Researcher: The target is large ribosomal subunit protein eL20: MSEVKVFRVMGELRKPNYQSKFTKEVAALKPEQAIEMIYTNIGSKHRAKRYQIKIDKVEEISPERIESPTIRKLTLTEEETRS

The starting minibinder is: SMMVDEGMRDLQDMMMPVINRLVRRYGFSESEKQELIDELLRIMDDVEREIERNPEFYESEEALAALLRRHYRKFVRRAKRLVKVLLARRALNQ

Structure prediction before any mutation:
């Protein structure tokens, strides 16, 4: 069974009339999957096309640094199965 | 693909300064600026559809670059026409 990791994805929403930076934490198996999840999430929420979403950084983060309560809950479950 | 997404983002990034200069130069309203943005978005939609129909744009940087350049030139032509329309409307409303 592949290990679920947490990735912090940082980037910019770049719509013609609106530009905003974002930081999102997502649970995924690999960074490419995390990026695709961000495209889907940000695109749906902001009605943004892929080309309007610039990914600046993707990093795997340790459980201690997770800021999202929902994602933190998922990692605690994964830690229980790993030990 | 990352190449396609980056190229399309670059095209939008090249077209937005053109719009901003025209808005600044002629003092266009937010509504008039939106008409210029709508034209930009129509260009982007056309590019997206063309890429979806033809796999070569996912495989060739040269083909993709040529497509994007053609559409940038098309945008400039259409924007110039729209500016003339917007200025004519302004004259009628005075």
């Amino acid at each position: 069974m592949s290990e679920v990791k947490v990735f912090r994805v940082m980037g910019e929403l770049r719509k013609p009339n609106y530009q905003s930076k974002f930081t999102k934490e997502v649970a995924a198996l690999k960074p490419e999957q995390a990026i695709e999840m961000i495209y889907t999430n940000i695109g749906s929420k902001h009605r943004a096309k892929r080309y309007q979403i610039k990914i600046d950084k993707v990093e795997e983060i340790s459980p201690e640094r997770i800021e999202s309560p929902t994602i933190r809950k998922l990692t605690l479950t994964e830690e229980e199965t790993r030990s | 693909s990352m190449m396609v997404d980056e190229g399309m983002r670059d095209l939008q990034d090249m077209m937005m300064p053109v719009i901003n200069r025209l808005v600044r130069r002629y003092g266009f309203s937010e509504s008039e600026k939106q008409e210029l943005i709508d034209e930009l978005l129509r260009i982007m939609d056309d590019v997206e559809r063309e890429i979806e129909r033809n796999p070569e744009f996912y495989e060739s940087e040269e083909a993709l670059a040529a497509l994007l350049r053609r559409h940038y030139r098309k945008f400039v032509r259409r924007a110039k026409r729209l500016v003339k329309v917007l200025l004519a409307r302004r004259a009628l409303n005075q």

Modeller: All structures and binding outcomes here are computational estimates, and none has been measured.

Researcher: With the starting design as the reference, what does the first step, D5N/R9K/Q12L/I37F, do?

Modeller: It is predicted to weaken binding greatly. In the reference, binder Asp5 forms a salt bridge with target Arg50, Arg9 lies against target Tyr51 and Lys54, Gln12 hydrogen-bonds to the target's Gln52 and Arg14 backbone, and Ile37 rests on target Pro16 and Asn17. The variant cannot be placed reliably, and no single mutation can be blamed.

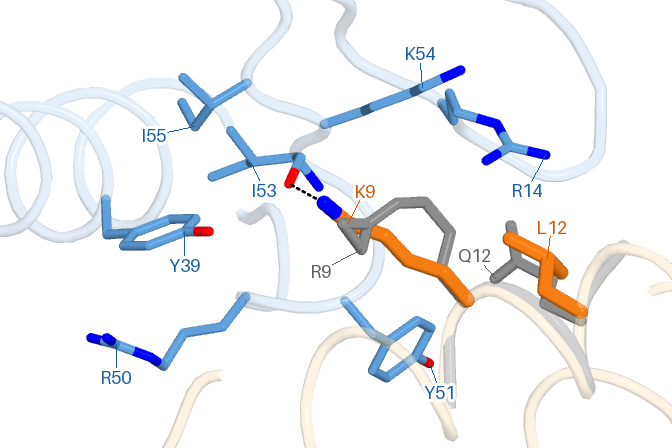
R9K and Q12L near target Arg14, Tyr51 and Lys54, with old side chains gray, new ones orange and target residues blue. The close-ups each come from a single predicted structure, whose polar contacts are dashed; a bond that most other predictions lack is treated as absent in the text.

Researcher: What about R9W alone?

Modeller: It underperforms the reference in silico. Tryptophan removes a positive charge from beside target Arg14 and adds packing against target Arg14 and Gln52, while keeping Tyr51 and Lys54. Elsewhere, binder Glu48 loses its packing against target Lys49, but the contacts do not clearly explain the decline.

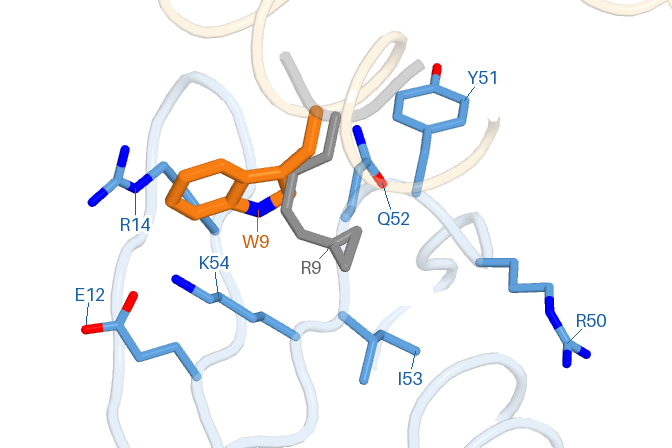
R9W among target Arg14, Tyr51, Gln52 and Lys54.

Researcher: How does Q12I fare?

Modeller: It is far less likely to bind, by the model, and no dependable bound structure emerges. Isoleucine's side chain cannot make glutamine's hydrogen bonds to the target's Gln52 and Arg14 backbone, which suggests that this position on the binder's first helix needs a polar group.

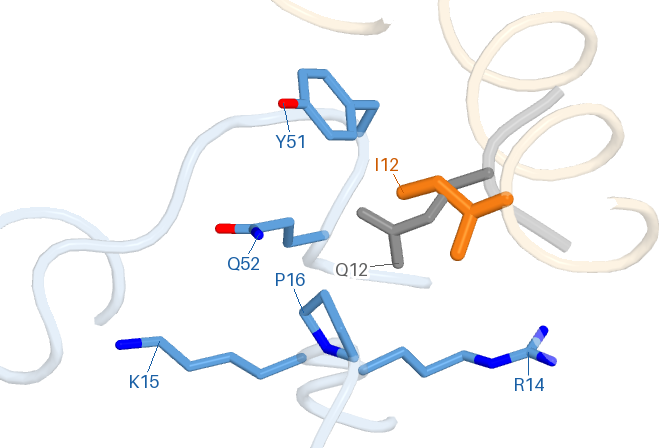
Q12I beside target Arg14, Pro16 and Gln52.

Researcher: And its neighbour, with D13W?

Modeller: That is predicted to be strongly deleterious. Binder Asp13 forms a salt bridge with target Arg14, and tryptophan replaces the charge with a bulky ring. With the variant's placement uncertain, this step cannot separate lost charge from added size.

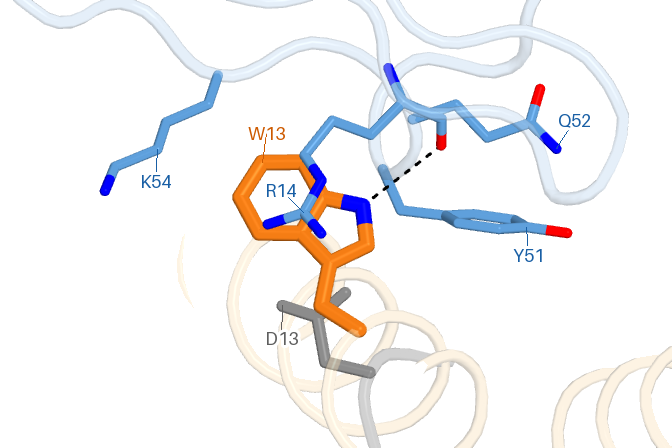
D13W with target Arg14, Tyr51, Gln52 and Lys54.

Researcher: What happens with M8L/R9L/Q12L/Q34H?

Modeller: The set is predicted to destabilize the complex severely. It alters binder Met8 and Arg9, both resting on target Tyr51, and Gln34, which hydrogen-bonds to target Asn17. No trustworthy arrangement results. Binder position 12 again loses its polar group, a plausible contributor that is not isolated here.

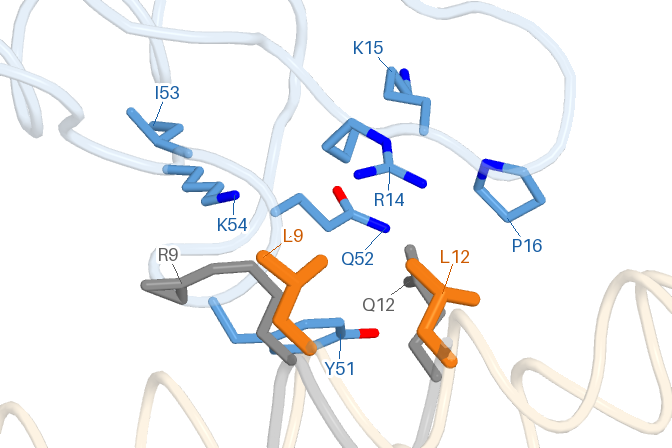
R9L and Q12L near target Arg14, Pro16, Tyr51 and Gln52.

Researcher: Binder Arg9 sits near target Arg14. What does reversing its charge with R9D do?

Modeller: It is predicted to weaken binding sharply, leaving no well-defined complex. Aspartate removes the like-charge pairing, but is probably too short to replace arginine's packing against target Tyr51 and Lys54.

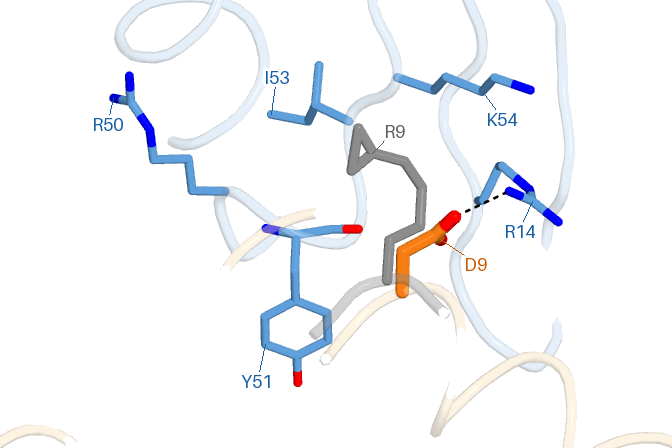
R9D near target Arg14, Tyr51 and Lys54.

Researcher: And the longer acid, R9E?

Modeller: It also underperforms the reference in silico, though less severely. Glutamate keeps contact with target Tyr51, but loses target Lys54 and forms no salt bridge with Arg14. Opposite charge alone is apparently not enough here.

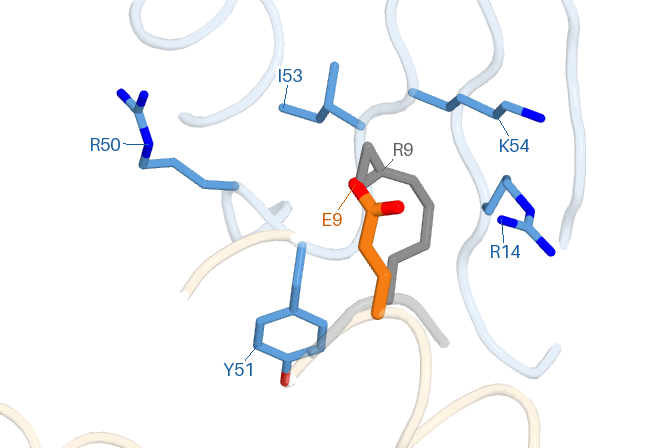
R9E with target Arg14, Tyr51 and Lys54.

Researcher: What comes of R9W/P17R/K33R/L41Y?

Modeller: This step is predicted to strengthen binding, and all four mutations enter the reference. Binder Trp9 lies across the target's strand residues Glu12, Arg14, Ile53 and Lys54, as well as Gln52. On the binder's second helix, Lys33 only grazes target Asn17, whereas Arg33 hydrogen-bonds to it and to the target's Pro16 backbone. Binder Tyr41 turns leucine's marginal contacts into packing against target Pro16 and a hydrogen bond to target Gln52.

Binder position 17 has no lasting target contact before or after, though replacing proline may steady the first helix. Binder Gln12 and Glu48 lose packing against target Pro16 and Lys49, respectively. Since R9W alone underperforms, the gain seems to need at least one of its companions.

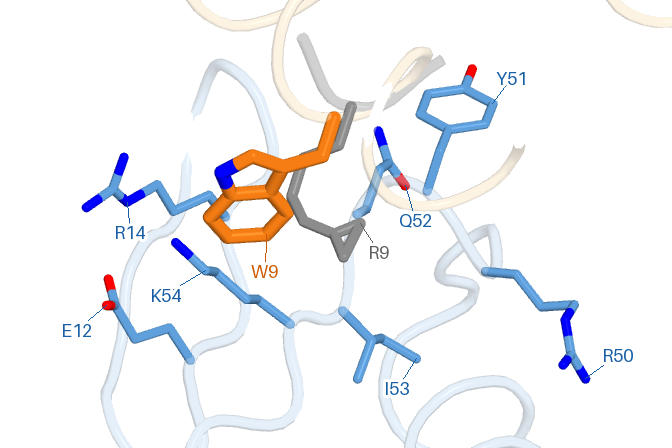
R9W with target Glu12, Arg14, Gln52, Ile53 and Lys54.

Researcher: On that reference, what does D13Q do?

Modeller: It is predicted to be beneficial and is carried forward. The binder trades its salt bridge with target Arg14 for a glancing contact, so the contacts do not explain the gain. The charge appears dispensable in this background, hinting that bulk may be the trouble with D13W.

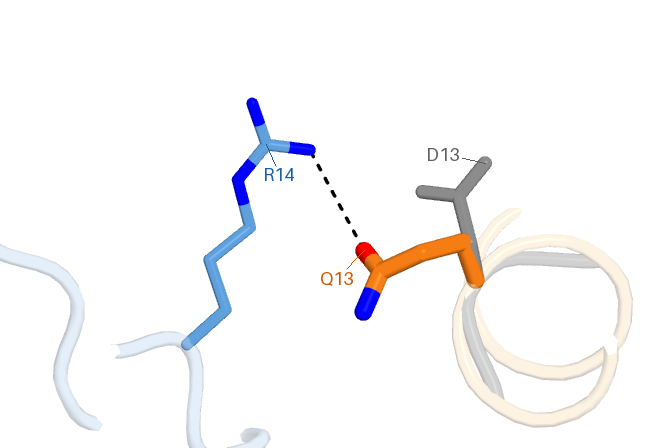
D13Q beside target Arg14.

Researcher: How about Q12Y/Q34R/M44Y/D45E?

Modeller: By the model, this variant is much less likely to bind, and its position on the target is unresolved. In the reference, binder Gln12 and Met44 both lean on target Tyr51, Gln34 hydrogen-bonds to target Asn17, and Asp45 has no stable partner. Two new rings might crowd target Tyr51, but the mutations' effects cannot be separated.

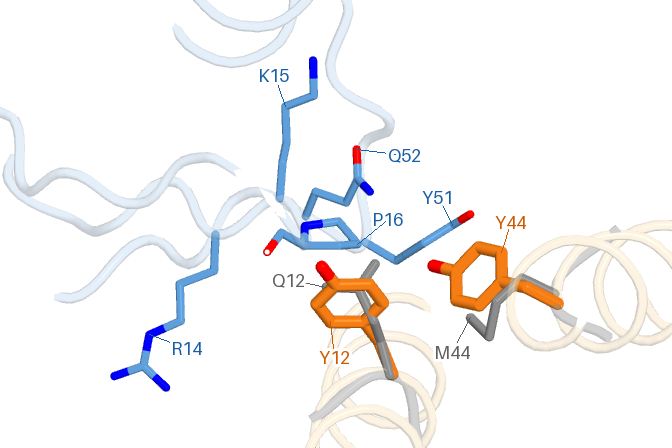
Q12Y and M44Y, with the variant laid onto the earlier design's pose, near target Arg14, Pro16, Tyr51 and Gln52.

Researcher: What is the result of D5L/W9A/Q34M/Y41F?

Modeller: It is predicted to destabilize the complex greatly, and no reliable structure results. The binder loses the polar groups that engage target Arg50, Asn17 and, from position 41, Gln52, along with the large ring covering the target's strands. Any of these losses could matter.

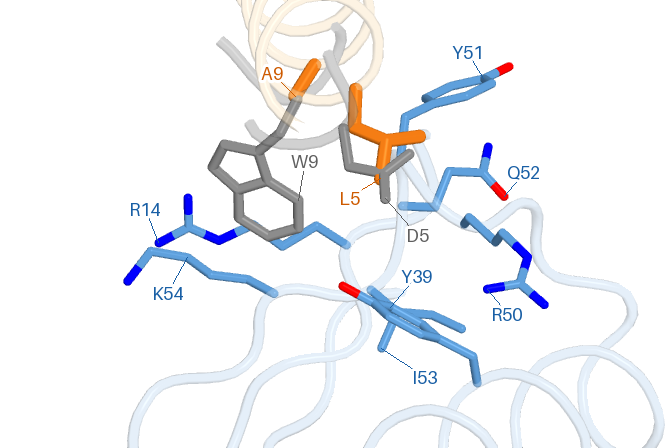
W9A and D5L near target Arg14, Arg50, Tyr51 and Lys54.

Researcher: And the single mutation E48Y?

Modeller: It underperforms by a wide margin in silico. Binder Glu48, on the second helix, forms a salt bridge with target Lys49 and touches target Tyr51. Tyrosine maintains neither contact, so its larger surface seems to offer nothing in return.

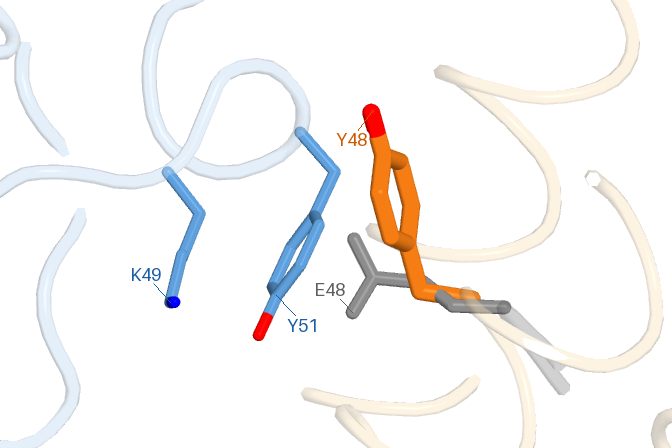
E48Y beside target Lys49 and Tyr51.

Researcher: What does D5Q do?

Modeller: It is predicted to weaken binding substantially. The salt bridge to target Arg50 gives way to faint contacts with target Tyr39, Arg50, Tyr51 and Ile53. Binder Trp9 also loses target Ile53 and Lys54, and binder Gln12 shifts its packing from target Tyr51 to Pro16. A new salt bridge between binder Asp45 and target Lys49 does not compensate. The aspartate at position 5 may therefore help hold the first helix in place.

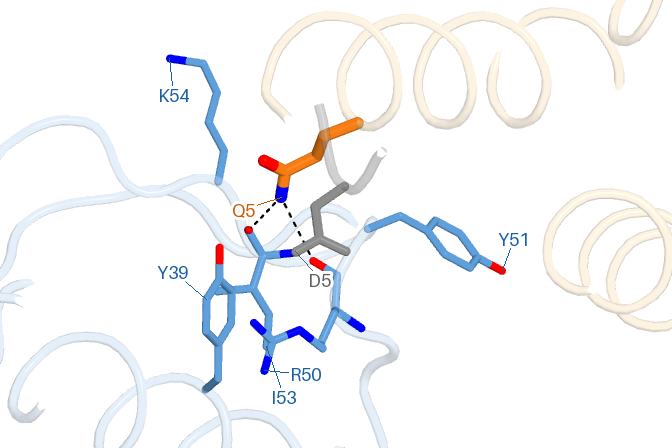
D5Q among target Tyr39, Arg50, Tyr51 and Ile53.

Researcher: How does D5Y/W9M/Y41N/M44V compare?

Modeller: It is predicted to be highly deleterious, and the binder sits differently on the target. Binder Tyr5 hydrogen-bonds to target Arg8 and Glu25, Met9 lies against target Glu25 and Ile61, and Asn41 bonds to the target's Ala27 backbone. Binder Val44 has no persistent contact. Changing the partners of target Arg50, Tyr51 and Gln52 together probably leaves too little to hold the original site.

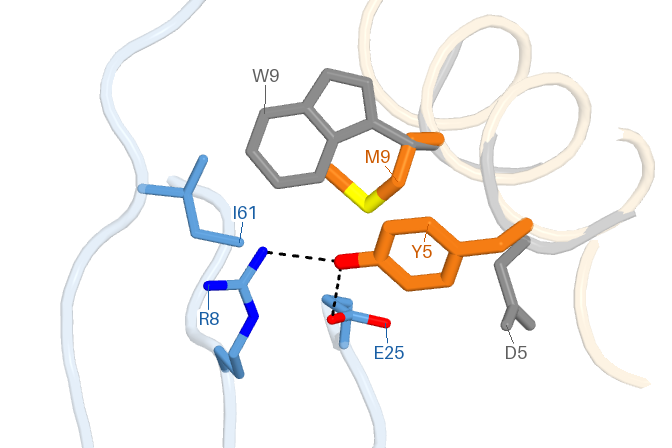
W9M and D5Y, with the old binder laid onto the new pose, near target Arg8, Glu25 and Ile61.

Researcher: What about a positive charge, with D5K?

Modeller: The model makes that design far less likely to bind. Lysine hydrogen-bonds to target Tyr39 but cannot form the salt bridge with target Arg50, and binder Trp9 loses target Gln52, Ile53 and Lys54. As with D5Q, removing the acid disturbs packing a helical turn away, supporting an anchoring role.

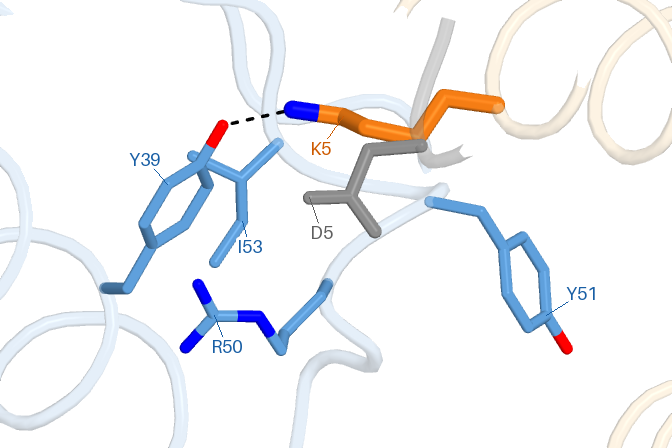
D5K near target Tyr39 and Arg50.

Researcher: And Q34I, on the second helix?

Modeller: It is predicted to weaken binding. Binder Gln34 hydrogen-bonds to Asn17 in a target loop, while isoleucine finds no lasting contact. A nonpolar side chain seems poorly matched to that amide.

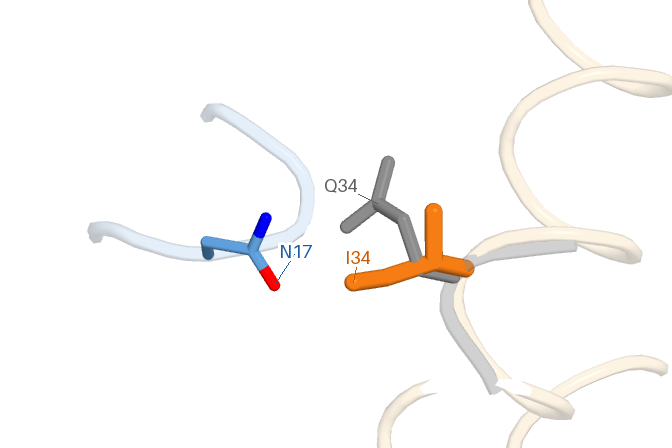
Q34I beside target Asn17.

Researcher: What happens with E48R?

Modeller: It is predicted to destabilize the complex markedly. Arginine keeps neither glutamate's salt bridge with target Lys49 nor its packing against target Tyr51. Repulsion may contribute, but neutral tyrosine also fares badly, so losing glutamate's contacts is the simpler inference.

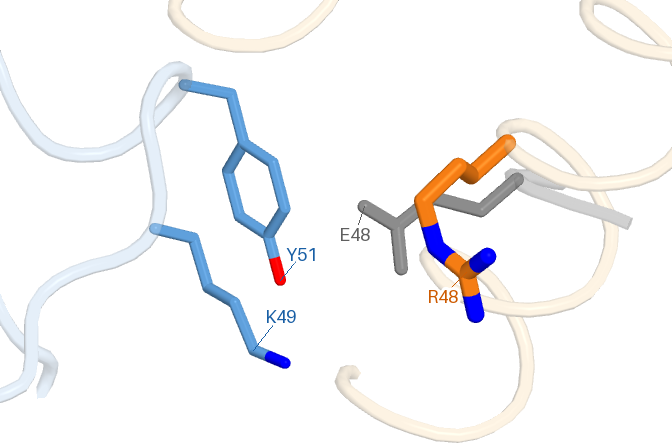
E48R with target Lys49 and Tyr51.

Researcher: What does Q12Y do by itself?

Modeller: It outperforms the reference in silico and takes its place. Like glutamine, tyrosine hydrogen-bonds to the target's Gln52 and Arg14 backbone and rests on target Tyr51, but it adds packing against Gln52. A ring with a polar tip plausibly supplies what isoleucine and leucine cannot. The gain comes although binder Gln34 loses its bond to target Asn17, Tyr41 its packing against target Pro16, and Glu48 its salt bridge with target Lys49. The earlier set containing Q12Y thus probably suffers from its other mutations or from their combination with it.

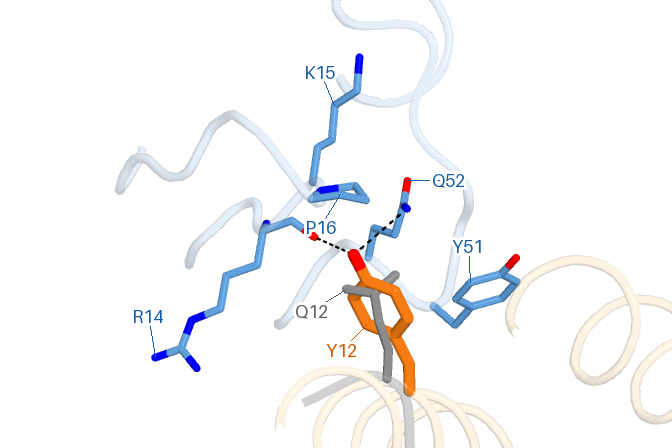
Q12Y among target Arg14, Pro16, Tyr51 and Gln52.

Researcher: Which design is best overall?

Modeller: The one carrying R9W/Q12Y/D13Q/P17R/K33R/L41Y. By the model, it is far more likely to bind than the starting design, and its interface is predicted with confidence. Its sequence is: SMMVDEGMWDLYQMMMRVINRLVRRYGFSESERQELIDELYRIMDDVEREIERNPEFYESEEALAALLRRHYRKFVRRAKRLVKVLLARRALNQ

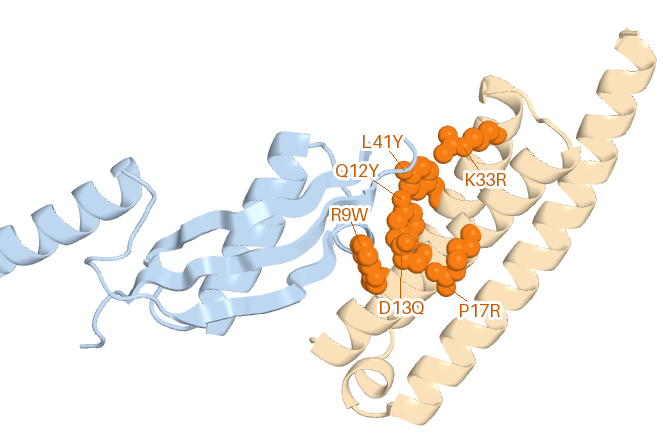
The whole final complex, with the target pale blue, the binder pale orange and side chains that differ from the start as orange spheres.

Researcher: So what does this target want from a binder?

Modeller: On the binder's first helix, the predictions favor aspartate at 5, paired with target Arg50, and tyrosine at 12, combining packing with hydrogen bonds to the target's Gln52 and Arg14 backbone. Binder Trp9 covers target Arg14, Gln52, Ile53 and Lys54, though it is favored only alongside other mutations. Glutamine suits position 13, where it hydrogen-bonds to target Arg14 in the final model.

On the second helix, the favored design has Arg33 bonding to the target's Pro16 backbone and Asn17, and Tyr41 bonding to target Gln52, although neither is assessed alone. Binder Met8, Met44 and Glu48 surround target Tyr51, while binder Met16 and Ile37 cover target Pro16.

The predictions disfavor replacing the binder's acids at 5 and 48, putting purely nonpolar side chains at 12 or 34, or placing tryptophan at 13. They also disfavor an acid at 9: although this face of the target is rich in positive charge, acids are favored only at particular positions.